# Fitting a nanobody to a bacterial cytochrome c domain

The target is a bacterial cytochrome c domain-containing protein.

Target sequence: MKKTAIAVIALTLFAAAGTSLRAGEAAKSAAELEKEKAMKEPFANDLGPDKLDVSAYPKEAQEGYKALQAKCTVCHTASRPLNSQFVEADGKDAGARDANAAKMMKEDADYAKSKFVWQLEGGIWQRYVKRMMNKPGCTVTKDDGKKIWTFLAHDSRARKTGANKASWKAHREKLLADFKAKFPKRYEELYAEKH

Starting nanobody (both chains numbered sequentially): QVQLQESGGGLVQAGGSLRLSCAASGNINSNYFMGWYRQAPGKEREFVAGISSEYTSYADSVKGRFTISRDNAKNTVYLQMNSLKPEDTAVYYCAALNFSTLRLYWGQGTQVTVSS

All structures and binding effects here are model predictions, not experimental findings.

## CDR3, CDR2 and the surface around target His171

The first variant carried Leu97Tyr in CDR3, where the leucine only grazed the target's Ser167. The predictions suggested better binding, and this variant became the template, the design on which further mutations were made. Tyr97 rested against both Ser167 and His171, so its longer, flat side chain probably filled space that leucine had left open. The gain came even though binder Tyr55 lost its hydrogen bond to the target's Ala166 backbone, and binder Glu54 drew near the similarly charged target Asp178.

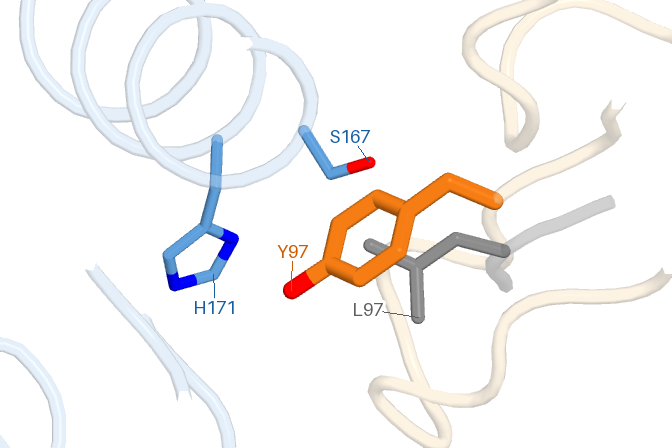
Leu97Tyr beside target Ser167 and His171, with the old side chain in gray, the new one in orange and target residues in blue. Here and below, any dashes link polar atoms that lie close in one sampled model; the text follows the consensus of the predictions, so the two can differ.

Ser52Leu replaced a CDR2 serine that had no consistent contact with the target. It was predicted to destabilize the complex. Leu52 reached target Ala170, His171 and Lys174, but the nanobody shifted, taking its Tyr97 off His171 and its Phe99 off Ala170. The leucine seems to have competed for a surface that Phe99 already covered.

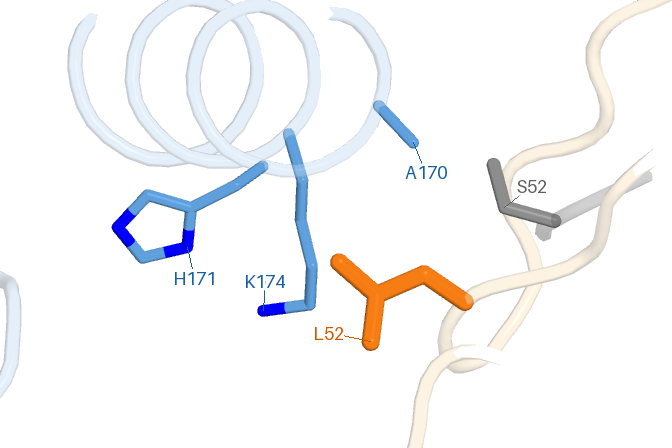
Ser52Leu with target Ala170, His171 and Lys174.

Tyr97Trp enlarged the ring lying against target Ser167 and His171. Modelled recognition of the target was much poorer. No reliable binding pose emerged, leaving no contacts to interpret, though the double ring may simply have been too bulky for this space.

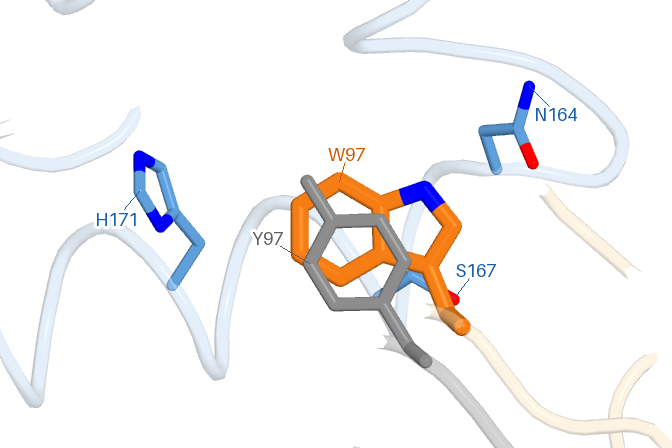
Tyr97Trp with target Asn164, Ser167 and His171.

Tyr97Asp put a short, acidic side chain at the same spot by Ser167 and His171. The predicted interaction suffered badly, again without a dependable pose. Aspartate offers little surface for packing, and its charge is costly to bury, so the position probably needs more than a polar group.

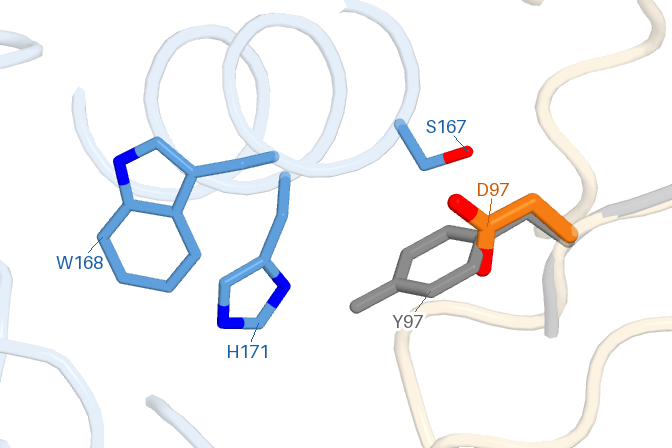
Tyr97Asp laid onto the template's pose, with target Ser167, Trp168 and His171.

## The margins of CDR2 and CDR3

Ser57Val changed another CDR2 serine with no regular partner on the target. Predicted affinity was higher than the template's, and the mutation was carried forward. Val57 made no lasting contact either. Elsewhere, binder Tyr97 gained a hydrogen bond to target His171, while binder Tyr55 lost its bond to the Ala170 backbone. Valine favors extended backbones and may have steadied this stretch of the nanobody, but the contacts do not establish a cause.

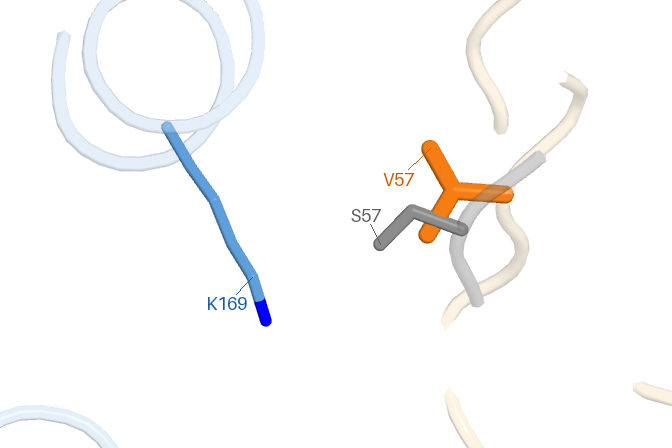
Ser57Val with target Lys169.

In CDR3, Ser100Arg replaced a serine that just brushed Pro49 in a target loop. The model suggested far poorer binding. Arginine also did no more than brush Pro49, and the binder's hydrogen bonds switched back: Tyr97 lost His171 and Tyr55 regained the Ala170 backbone. A long, charged side chain with no partner may have been a burden, although these small changes hardly explain so large a drop.

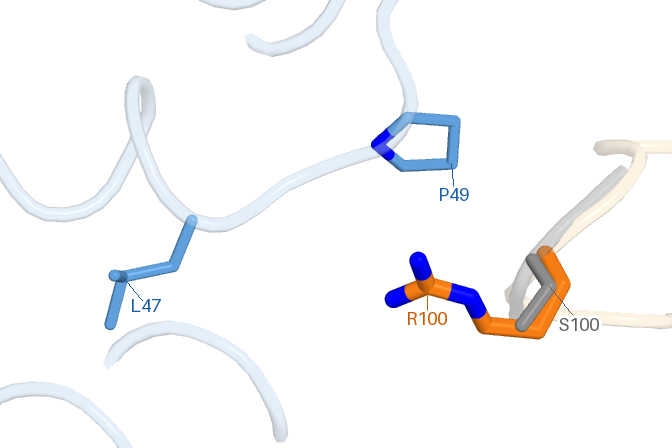
Ser100Arg with target Leu47 and Pro49.

## The loops facing target Ala170

Ser52Leu was then tried on the template containing Val57, where Ser52 still sat clear of the target. The computed outcome was a strong destabilization of the complex. Leu52 again pressed against target Ala170, His171 and Lys174 and moved the pose. Binder Tyr97 lost His171 altogether, and binder Tyr55 slid from Ala170 toward Lys174 and Ala177. In both backgrounds, the leucine's new contacts appeared to come at the expense of a better arrangement.

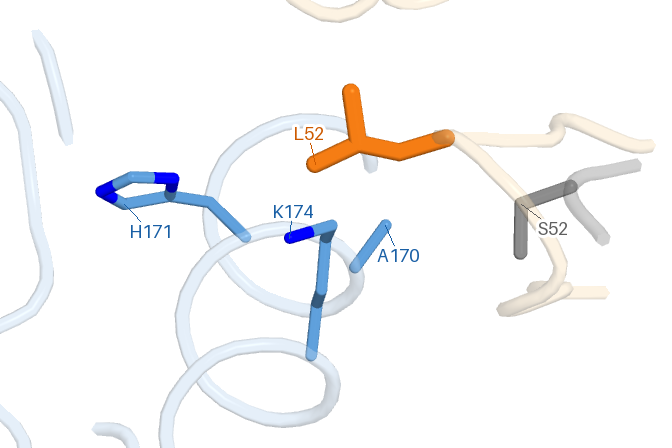
Ser52Leu in the Val57 background, with target Ala170, His171 and Lys174.

The next variant combined two CDR3 mutations, Phe99Trp and Leu102Pro. Phe99 had covered target Ala170, His171 and Lys174, while Leu102 lay against Pro49 and Leu52 in the target loop. Predicted recognition was far poorer, and the model could not place the nanobody with confidence. Tryptophan may have crowded the helix, or proline may have distorted CDR3 while giving up leucine's reach. Their effects cannot be separated.

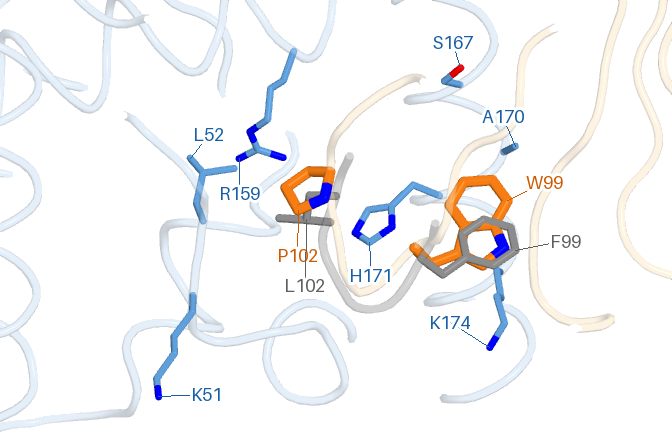
Phe99Trp and Leu102Pro laid onto the template's pose, with target Lys51, Leu52, Arg159, Ser167, Ala170, His171 and Lys174.

Tyr55Ile in CDR2 came together with Leu104Phe in CDR3. Tyr55 had leaned on target Ala170 and hydrogen-bonded to Glu173, whereas Leu104 only skimmed Asn164 and Ser167. The modelled interaction benefited, and both mutations entered the template. Ile55 nestled against Lys169, Ala170 and Glu173, and neighboring binder Glu54 settled onto Glu173 and Lys174. Phe104 stayed as peripheral as the leucine, and binder Tyr97 let go of His171.

A compact hydrophobic side chain plausibly suits alanine and the carbon stems of lysine and glutamate. Still, neither mutation was tested alone, so the gain belongs to the pair.

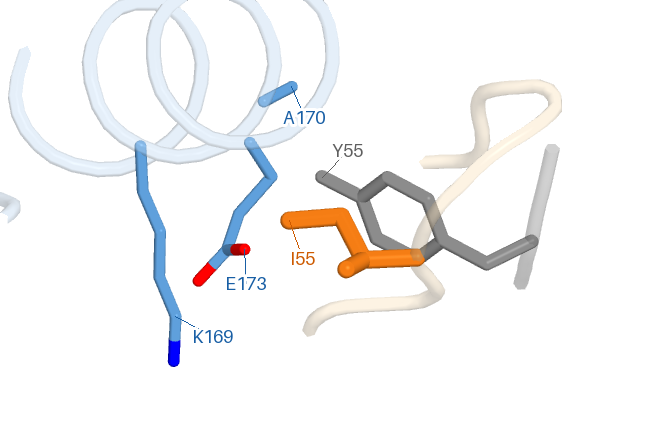
Tyr55Ile with target Lys169, Ala170 and Glu173.

## CDR1 and its neighbors along the helix

Phe33Leu removed a CDR1 ring that sat over target Ala166, Ser167 and Ala170. Predicted affinity was similar to the template's, so Phe33 stayed. Leu33 kept Ser167 and Ala170 but not Ala166. Binder Asn31 and Glu54 picked up target Lys174 and Ala177, respectively, while binder Leu102 left the target's Leu52. Leucine apparently covered enough of this patch of small residues to stand in for the ring.

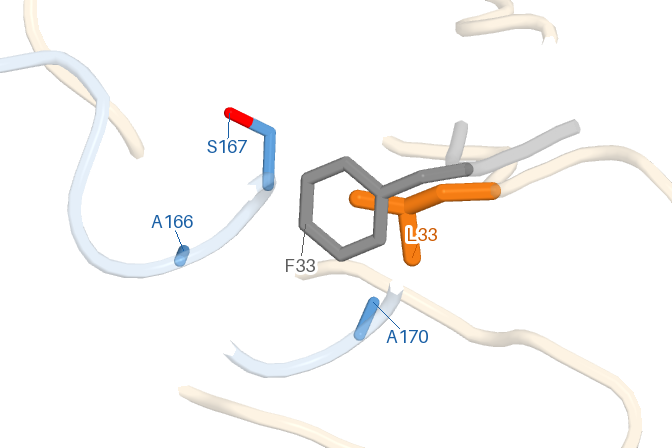
Phe33Leu with target Ala166, Ser167 and Ala170.

Glu54Asp shortened a CDR2 side chain that touched target Glu173 and Lys174 and lay close to the negative charge of Asp178. The calculations suggested essentially unchanged binding, and Glu54 was retained. Asp54 held the same packing partners without the close approach to Asp178, which implies that this repulsion had cost little.

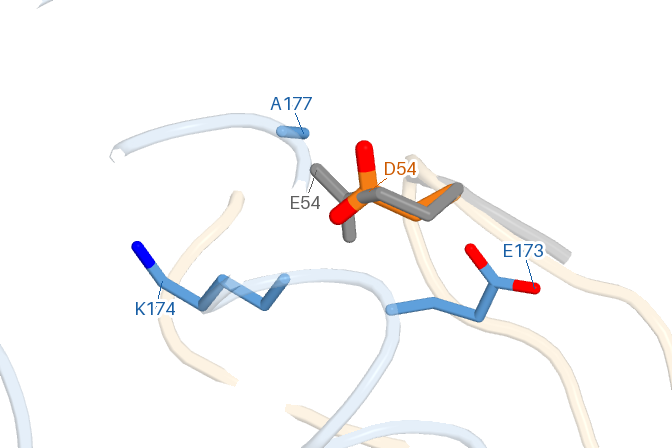
Glu54Asp with target Glu173, Lys174 and Ala177.

Phe99Gln and Phe104Gln together swapped two CDR3 rings for polar amides. Phe99 had been lying across target Ala170, His171 and Lys174, with Phe104 only glancing off Asn164 and Ser167. The pair was predicted to destabilize the complex severely. Gln99 still touched His171 and Lys174, hydrogen-bonded to the Ala170 backbone, and bonded to His171 through its own backbone. Gln104 merely grazed Asn164. The new hydrogen bonds probably could not repay the lost hydrophobic surface, though either mutation could have contributed.

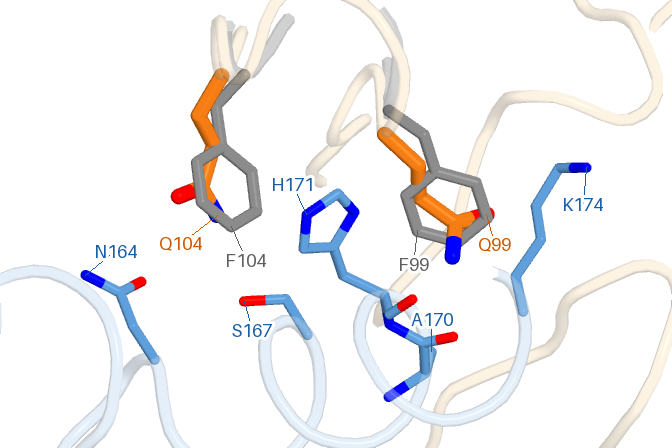
Phe99Gln and Phe104Gln with target Asn164, Ser167, Ala170, His171 and Lys174.

Phe33Ile returned to the CDR1 ring over target Ala166, Ser167 and Ala170. Computed recognition was much poorer, with no trustworthy pose. Since leucine had been tolerated, shape is a likelier explanation than the loss of aromaticity. Isoleucine branches right next to the backbone and may not fit where phenylalanine and leucine, which branch farther out, did.

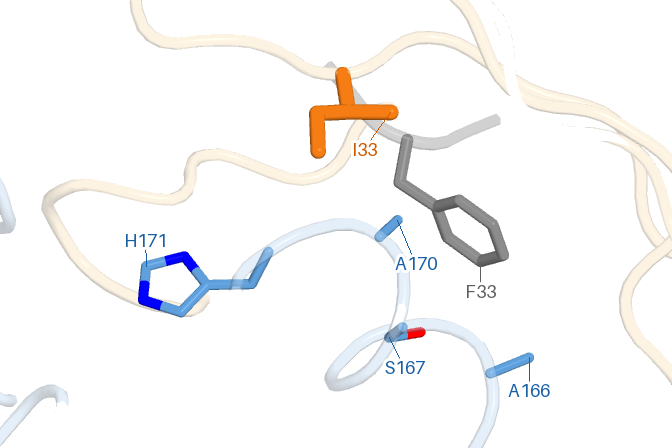
Phe33Ile with target Ala166, Ser167, Ala170 and His171.

Ser30Met in CDR1 was paired with Ile55Val in CDR2. Ser30 had made only slight contact with target Lys174, while Ile55 rested on Lys169, Ala170 and Glu173. The predicted interaction was largely unaffected, and neither mutation was kept. Met30 remained marginal, and Val55 held Ala170 and Glu173 but lost Lys169. Binder Val57 now reached Ala166. Valine seems to have preserved the main packing at position 55, although opposing effects of the two mutations cannot be excluded.

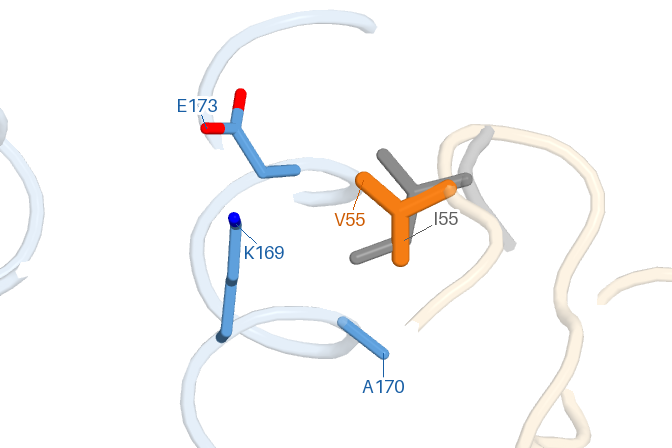
Ile55Val with target Lys169, Ala170 and Glu173.

Tyr97Pro replaced the CDR3 tyrosine, which in this template lay against target Ser167. Predicted affinity was far lower, and no convincing pose was found. Proline removes both the aromatic ring and a backbone NH, and it may have disturbed the base of CDR3.

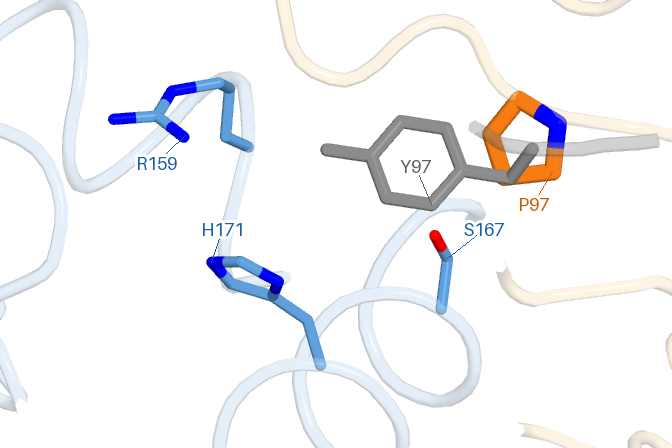
Tyr97Pro with target Arg159, Ser167 and His171.

## What this target wants from a binder

The best design carried Tyr55Ile, Ser57Val, Leu97Tyr and Leu104Phe. It was predicted to bind far better than the starting nanobody, with a confidently modelled interface.

Final sequence: QVQLQESGGGLVQAGGSLRLSCAASGNINSNYFMGWYRQAPGKEREFVAGISSEITVYADSVKGRFTISRDNAKNTVYLQMNSLKPEDTAVYYCAAYNFSTLRFYWGQGTQVTVSS

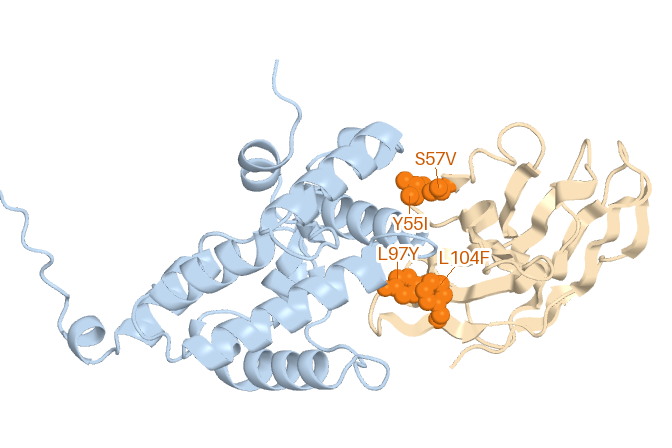
The whole final complex, with the target in pale blue, the binder in pale orange and side chains that differ from the start as orange spheres.

The predictions favor hydrophobic coverage of the target's helical face from Ala166 to Lys174. Binder Phe33, Ile55 and Phe99 converged on Ala170, with Tyr97 on Ser167 and framework Phe47 on Ala166. At the neighboring target loop, binder Leu102 covered Pro49 and Leu52, and binder Arg103 formed a salt bridge with Asp53. Phe47 and Arg103 were never mutated, so their contributions were not tested.

Among the binder residues tried, the model preferred tyrosine at 97 and accepted phenylalanine or leucine at 33. It favored keeping Phe99 and Leu102, and it accepted a compact, branched hydrophobic residue at 55, although those three positions were only changed alongside others. Valine at 57 helped without direct contact, either acidic residue served at 54, and Phe104 had no separately demonstrated benefit.

The predictions argue against leucine at 52, isoleucine at 33, arginine at 100, and tryptophan, aspartate or proline at 97. They also disfavor the pairs Phe99Trp with Leu102Pro and Phe99Gln with Phe104Gln. Extra contacts and hydrogen bonds were no guarantee of a gain: on this surface, the model favored side chains that fitted the helix without displacing their neighbors.